Biochemist: The site on the HTH-type transcriptional regulator EthR C-terminal domain-containing protein, from Mycobacteriaceae, mixes greasy helical surface with charged side chains and loop backbone. How does a minibinder cover the hydrocarbon without leaving polar groups unpaired?

The target sequence is: MARSAFYTCFPNKSGLLIALTAEATDELFAASERWITAGSGIDGSELERTIMGSFAVLRAQPAVLRAYAEVAAYDPDIAGFWAKRMDRTAEILADVIARARETGAVRPTIDPVLAADFIVWGGERLMSRHVATSPIERDADCARKLARAITAMLYVDSRPS

The starting 64-residue binder is: MKTSEEAKKILEGVKNPEMKSALAALFEADPNSRETRIILEALGEQAPKNEVFRRFYELRKKVL

Co-folded model of the target and the binder:
Amino acid sequence: MARSAFYTCFPNKSGLLIALTAEATDELFAASERWITAGSGIDGSELERTIMGSFAVLRAQPAVLRAYAEVAAYDPDIAGFWAKRMDRTAEILADVIARARETGAVRPTIDPVLAADFIVWGGERLMSRHVATSPIERDADCARKLARAITAMLYVDSRPS
Amino acid sequence: MKTSEEAKKILEGVKNPEMKSALAALFEADPNSRETRIILEALGEQAPKNEVFRRFYELRKKVL
Repeated sequence: MARSAFYTCFPNKSGLLIALTAEATDELFAASERWITAGSGIDGSELERTIMGSFAVLRAQPAVLRAYAEVAAYDPDIAGFWAKRMDRTAEILADVIARARETGAVRPTIDPVLAADFIVWGGERLMSRHVATSPIERDADCARKLARAITAMLYVDSRPS
Repeated sequence: MKTSEEAKKILEGVKNPEMKSALAALFEADPNSRETRIILEALGEQAPKNEVFRRFYELRKKVL
């Protein structure tokens, strides 16, 4: 039992896969935080650049992301790692939306917590599906459209022409 | 099969004990397991960015 007992339990499967996933995706979360803290304007150009960067990260790491998604389906510690990072991002975004609603920039009917969850979790799902089903040549158009949809949902139109 | 002397040398450079243990266990894992295969693919994908992962990935392929 000595050496095989030491190795028959894969006690750090979560740790290895989490480390691989973090190395692959740290830039994605860093870019998201930059967009959130930049106070993006109505035109959504910073959000569009963030989405383009996110597509690039997602396309570069298919084996890591596939492995993570598969194990996360049945291992709650693995699933919890991603969920914690996503929930933190949504929390930061909700605070920004709430402050922007206080100033009148964001529509008064927006629930900041629900909107942040929708944008962060919904955006992740939409971007993942886009990458899985579309060639890289479609990324710019998708990023522009998604950024415009998010901006239109949140912000009162400040560009009267 | 036991952790080879080559694997021990690679693991000596790994400071995080949980990571060291996980890599050692991956070396001993059933190569026909789907979970092992998908984790090995992920490790190989990160190999260009991480010398320990590259050396370990190459060593594990030889044992298969």

Structural biologist: We can compare each variant with the template, meaning the best design so far. Structures and binding verdicts alike come from computed interfaces, and nothing is measured.

Biochemist: What happens with Glu35Met/Leu43Phe?

Structural biologist: In binder helix 3, Glu35 makes a salt bridge with target Lys13 and a hydrogen bond to target Tyr74, while Leu43 grazes target Leu20. The pair is expected to reduce affinity, and no reliable binding mode emerges. Methionine cannot replace those polar bonds, though the bulkier phenylalanine may also contribute.

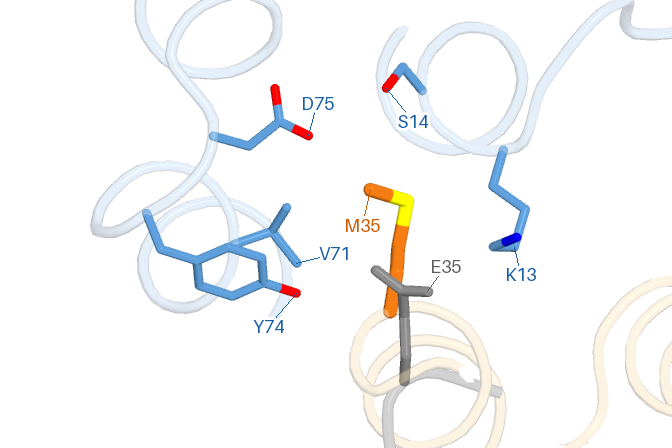
Glu35Met is shown near target Lys13 and Tyr74, with the old side chain gray, the new one orange and target residues blue. The close-ups each come from a single predicted structure, whose polar contacts are dashed; only those that persist from model to model count as bonds in the text.

Biochemist: And Ser21Gly?

Structural biologist: Ser21, in binder helix 2, only brushes target Asn12. Predicted affinity is essentially unchanged, so the template stays. Glycine keeps that marginal contact, suggesting that the hydroxyl contributes little.

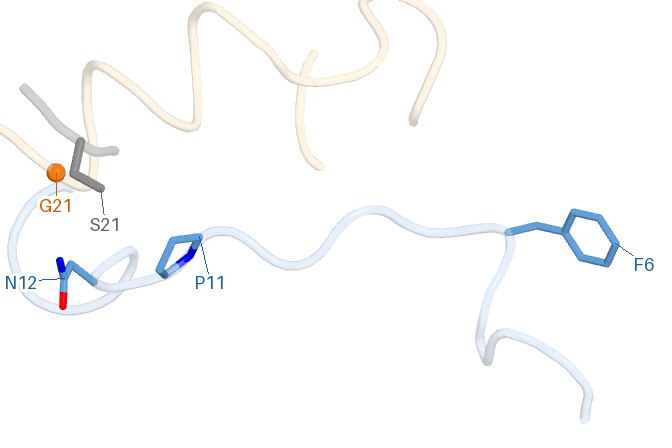
Ser21Gly is shown beside target Pro11 and Asn12.

Biochemist: What about Ser21Ala/Leu26Phe?

Structural biologist: Along helix 2 from that serine, Leu26 rests against target Phe10. This variant is expected to enhance affinity and becomes the template. Phe26 lies against target Lys13 and Leu16, Ala21 skims target Pro11, and neighboring contacts shift. The ring may cover the leucine and the lysine's hydrocarbon stem, while alanine favors a helix, but their contributions cannot be separated.

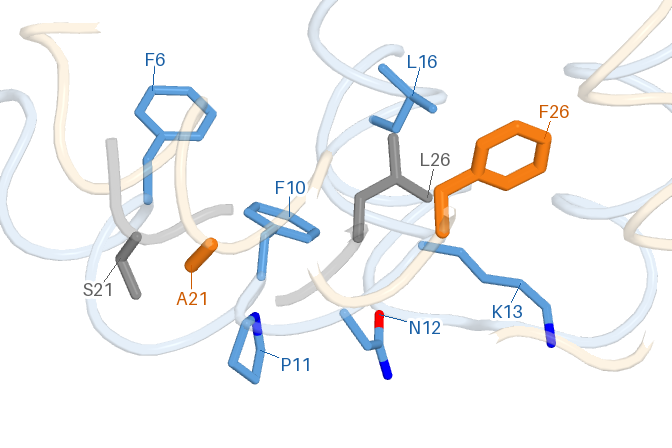
Ser21Ala/Leu26Phe is shown with target Phe10, Pro11, Lys13 and Leu16.

Biochemist: How does Glu45Leu fare?

Structural biologist: Glu45, in binder helix 3, nestles against target Gln61, Pro62 and Ala63 and hydrogen-bonds to the backbone of Ala63 and Val64. A large loss of affinity is predicted, with no dependable placement of the binder. Backbone NH groups near the start of a helix need acceptors, so the carboxylate probably provides a cap that leucine cannot.

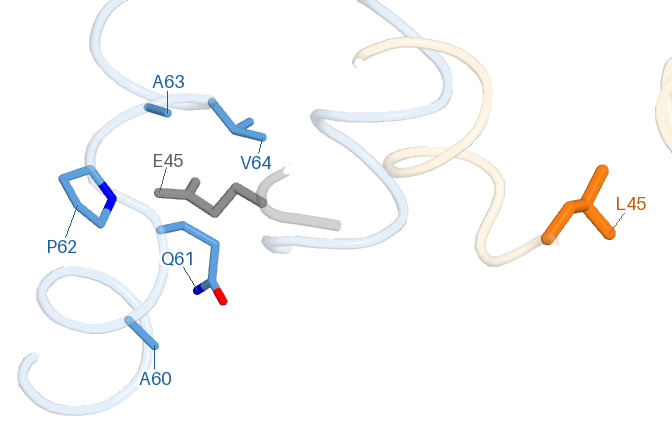
Glu45Leu is overlaid on the template's pose near target Ala63 and Val64.

Biochemist: What does Phe53Leu do?

Structural biologist: From binder helix 4, Phe53 reaches target Ala19, Leu20 and Glu23. The change is expected to reduce affinity. Leucine makes no persistent target contact, so it is probably too short to reach this patch.

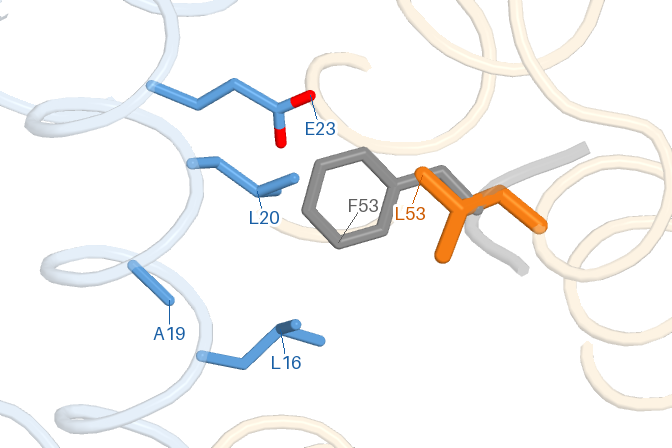
Phe53Leu is shown with target Ala19, Leu20 and Glu23.

Biochemist: And Ser33Asp/Gln46Met?

Structural biologist: Ser33, in a binder loop, has no regular partner, while Gln46 in helix 3 touches target Leu20, Ala24 and Val64. Predicted affinity rises, and both changes are carried forward. Asp33 forms a salt bridge with target Lys13, and Met46 keeps glutamine's partners while adding target Glu23. Either could help: one pairs a charge, and the other brings a nonpolar side chain to a largely nonpolar patch.

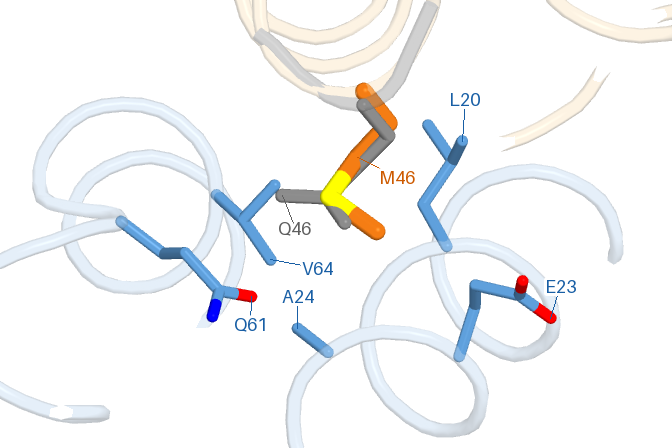
Gln46Met is shown among target Leu20, Glu23, Ala24 and Val64.

Biochemist: What comes of Ile38Leu/Leu40Ala/Met46Lys/Arg55Lys?

Structural biologist: Ile38 in binder helix 3 contacts target Ala67 and Glu70, Met46 covers the patch just described, and Leu40 and Arg55 have no lasting target contacts. The combination is expected to reduce affinity. Leu38 keeps the same partners, while Lys46 gains a salt bridge to target Glu23 and a hydrogen bond to Gln61 but leaves Ala24. Stripping water from a charge beside target Leu20 and Val64 may cost more than those bonds repay, although lysine is not tested alone.

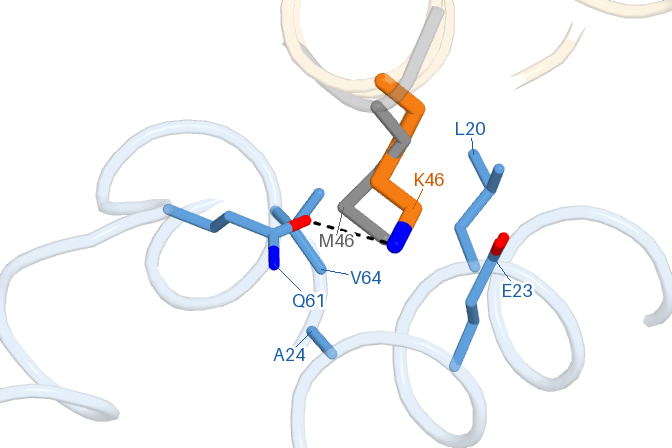
Met46Lys is shown with target Leu20, Glu23, Gln61 and Val64.

Biochemist: How about Glu45Phe?

Structural biologist: The template's Glu45 still bonds to the backbone of target Ala63 and Val64. Modelled affinity falls steeply. The ring touches target Pro62 and Ala63, but the hydrogen bonds are gone. As with leucine, hydrophobic bulk seems no substitute for an acceptor here.

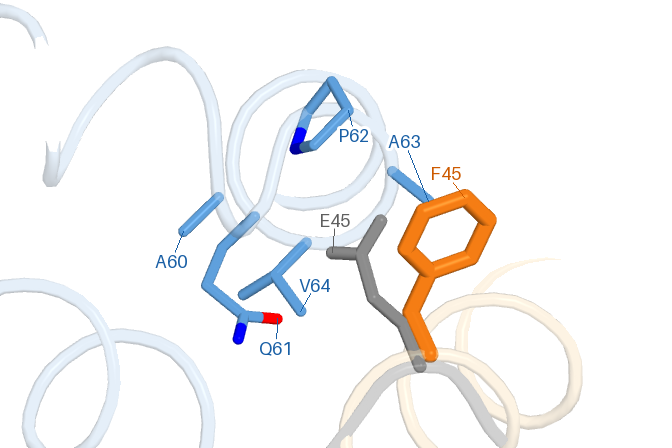
Glu45Phe is shown beside target Pro62, Ala63 and Val64.

Biochemist: What happens with Asp33Glu/Glu35Asp/Ala42Ile/Phe53Asn?

Structural biologist: Asp33 pairs with target Lys13, and Glu35 now hydrogen-bonds to target Ser14 and Tyr74. Ala42 in helix 3 meets target Val64, and Phe53 covers target Leu20 and Glu23. This set is expected to reduce affinity greatly, and it yields no convincing complex. Altered acid lengths, crowding at position 42 and loss of the ring are all possible causes.

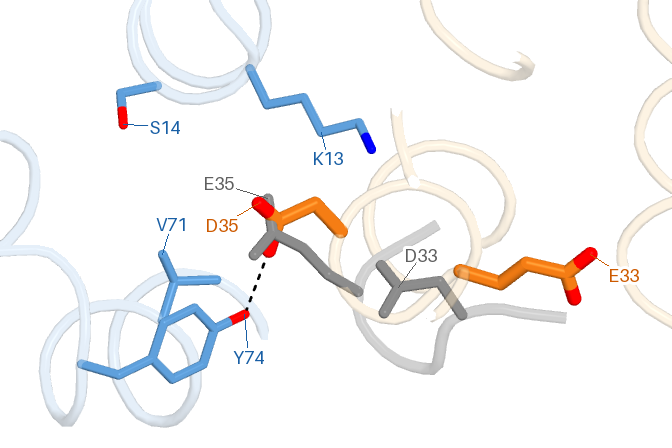
Asp33Glu/Glu35Asp is shown near target Lys13, Ser14 and Tyr74.

Biochemist: And Ala21Phe/Asp33Glu/Ile38Ala/Glu45Asn?

Structural biologist: In order, the old residues meet target Pro11, Lys13, the Ala67 and Glu70 surface, and the backbone at Ala63 and Val64. Much weaker binding is predicted, and the binder's position becomes uncertain. Asparagine may be too short to replace Glu45, but the accompanying changes obscure its role.

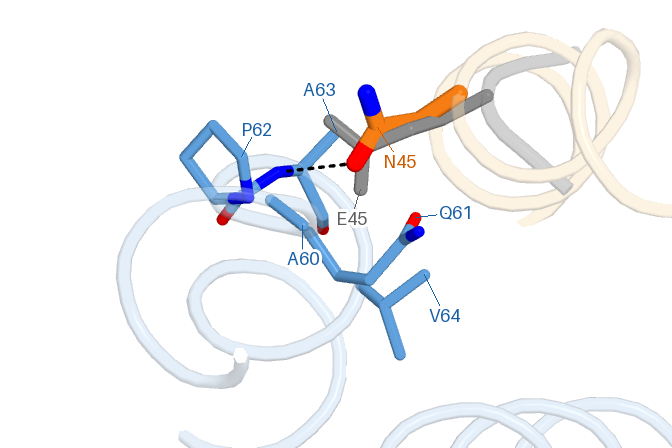
Glu45Asn is shown with target Gln61, Ala63 and Val64.

Biochemist: What about Glu18Lys/Leu23Val/Glu35Gln/Glu45Arg?

Structural biologist: In binder helix 2, Glu18 touches target Tyr7 and Leu23 touches target Leu16, while Glu35 and Glu45 make their hydrogen bonds from helix 3. The expected reduction in affinity is large, with no trustworthy arrangement to inspect. Arginine is a donor where an acceptor seems needed, though removing the other acids or shortening Leu23 could matter too.

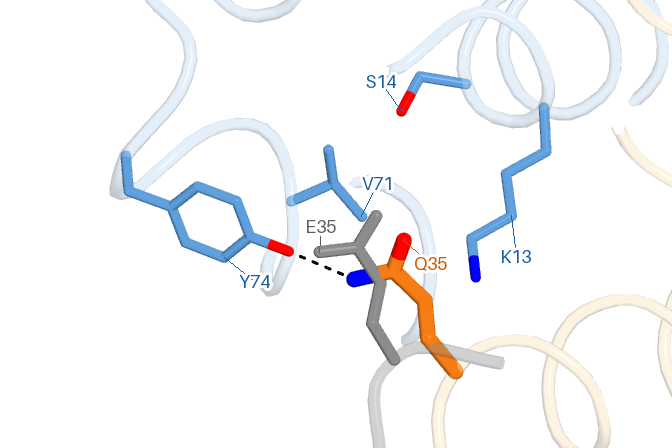
Glu35Gln is shown near target Lys13, Ser14 and Tyr74.

Biochemist: How does Met19Leu fare?

Structural biologist: Met19 in binder helix 2 leans on target Ala19. The change is expected to enhance affinity and joins the template. Leucine only grazes target Tyr7, Cys9, Leu16 and Ala19, so the contacts do not readily explain the gain.

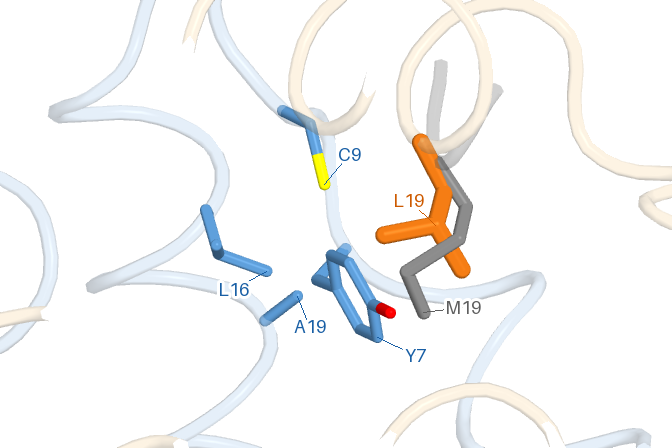
Met19Leu is shown among target Tyr7, Cys9, Leu16 and Ala19.

Biochemist: And Leu23Met/Ile38Leu?

Structural biologist: Leu23 sits against target Leu16, and Ile38 against target Ala67 and Glu70. Computed affinity stays about level, and the template is retained. Met23 touches its partner more lightly and Leu38 keeps both of its own, suggesting tolerance for similar hydrophobic side chains.

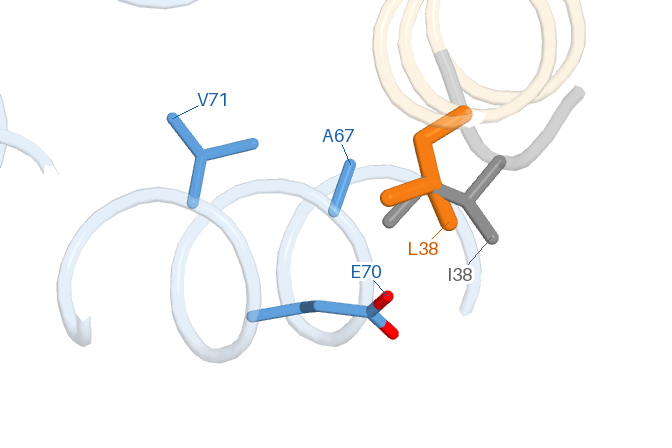
Ile38Leu is shown beside target Ala67, Glu70 and Val71.

Biochemist: What does Glu18Leu/Ala25Ile do?

Structural biologist: Both face a target loop from helix 2, Glu18 now at target Cys9 and Ala25 at target Asn12. Together the changes are expected to reduce affinity. Leu18 scarcely reaches Cys9, Ile25 adds target Pro11, and binder Phe26 loses target Lys13. The branched isoleucine may nudge the helix out of position, though its effect is not isolated.

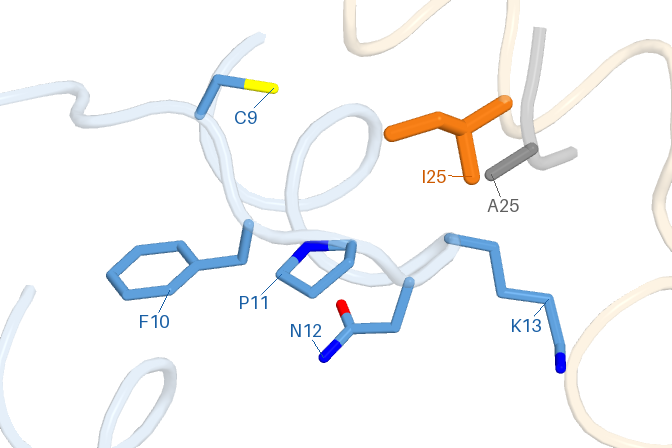
Ala25Ile is shown with target Pro11, Asn12 and Lys13.

Biochemist: How about Val63Ala?

Structural biologist: The binder's Val63, at the end of helix 4, has no consistent target contact. No appreciable shift in affinity is predicted, and the change is not kept. Alanine also stays clear of the target, which probably explains the indifference.

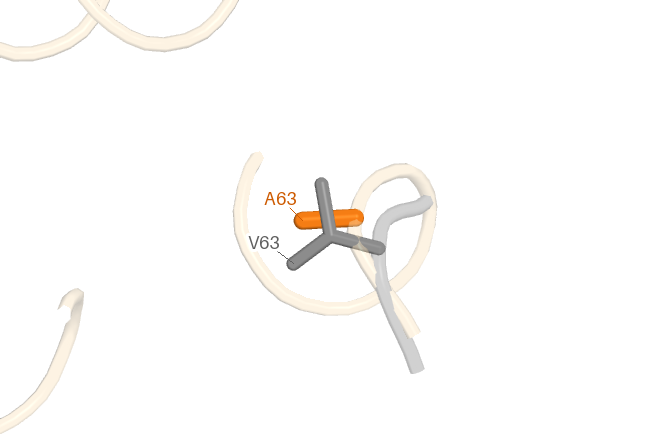
Val63Ala is shown with the earlier binder overlaid on the variant's pose.

Biochemist: What comes of Asp33Ser/Arg55Lys?

Structural biologist: Asp33 holds its salt bridge to target Lys13, while Arg55 in helix 4 has no regular target partner. Predicted affinity drops. Neither new residue engages the target, and binder Thr36 loses its hydrogen bond to Lys13, although binder Glu35 gains a salt bridge there. Losing the loop's acid is the likelier cause.

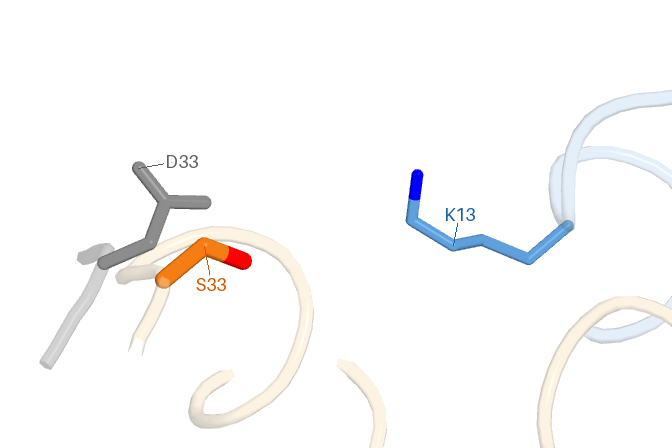
Asp33Ser is shown near target Lys13.

Biochemist: And Glu18Asn/Leu23Met/Ile38Leu/Leu40Ala?

Structural biologist: Glu18 touches target Cys9, Leu23 meets target Leu16, Ile38 meets target Ala67 and Glu70, and Leu40 lacks a stable target contact. This variant is expected to enhance affinity and becomes the template. Asn18 adds a hydrogen bond to the Cys9 backbone, Met23 and Leu38 keep the existing partners, and Ala40 remains unengaged. Since Leu23Met/Ile38Leu is neutral by itself, the new bond is a plausible explanation, but Leu40Ala may share the credit.

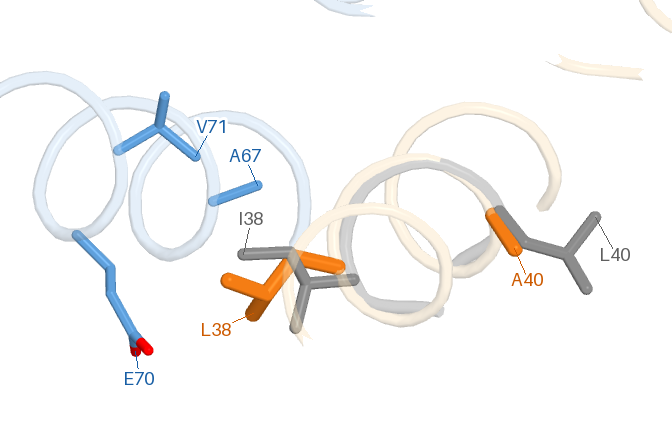
Ile38Leu/Leu40Ala is shown with target Ala67, Glu70 and Val71.

Biochemist: Which design is best overall?

Structural biologist: That last template, which is predicted to bind far more strongly than the start. It carries Glu18Asn/Met19Leu/Ser21Ala/Leu23Met/Leu26Phe/Ser33Asp/Ile38Leu/Leu40Ala/Gln46Met.

Its sequence is: MKTSEEAKKILEGVKNPNLKAAMAAFFEADPNDRETRLIAEALGEMAPKNEVFRRFYELRKKVL

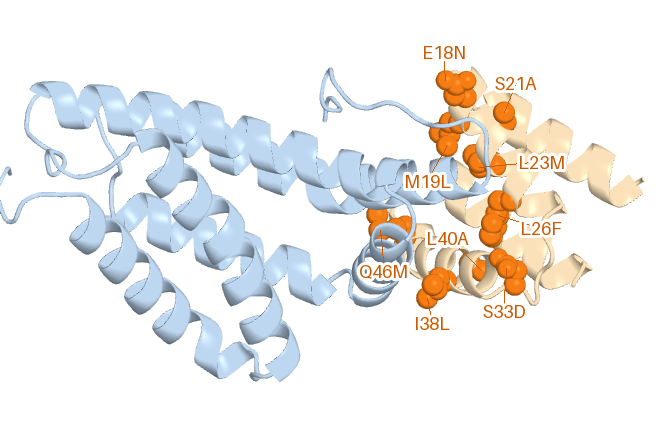
The final complex is shown with the target pale blue, the binder pale orange and side chains that differ from the start as orange spheres.

Biochemist: So what does this target want from a binder?

Structural biologist: The predictions favor a hydrophobic center bordered by well-placed acids. The clearest requirement is binder Glu45, accepting hydrogen bonds from the backbone of target Ala63 and Val64. With support only from combined changes, they also favor Asp33 facing target Lys13, Glu35 reaching target Ser14 and Tyr74, and perhaps Asn18 at the target's Cys9 backbone.

In the center, they favor the long reach of Phe53 toward target Leu20 and, less certainly, nonpolar Met46 over target Leu20 and Val64 and aromatic Phe26 against target Lys13 and Leu16. Binder positions 23 and 38 appear to accept similar hydrophobic residues. The predictions argue most directly against a hydrophobic residue at binder position 45 or trading the ring at 53 for leucine. More tentatively, they discourage removing the acids at 33 and 35, placing lysine at 46, or adding bulk at 25.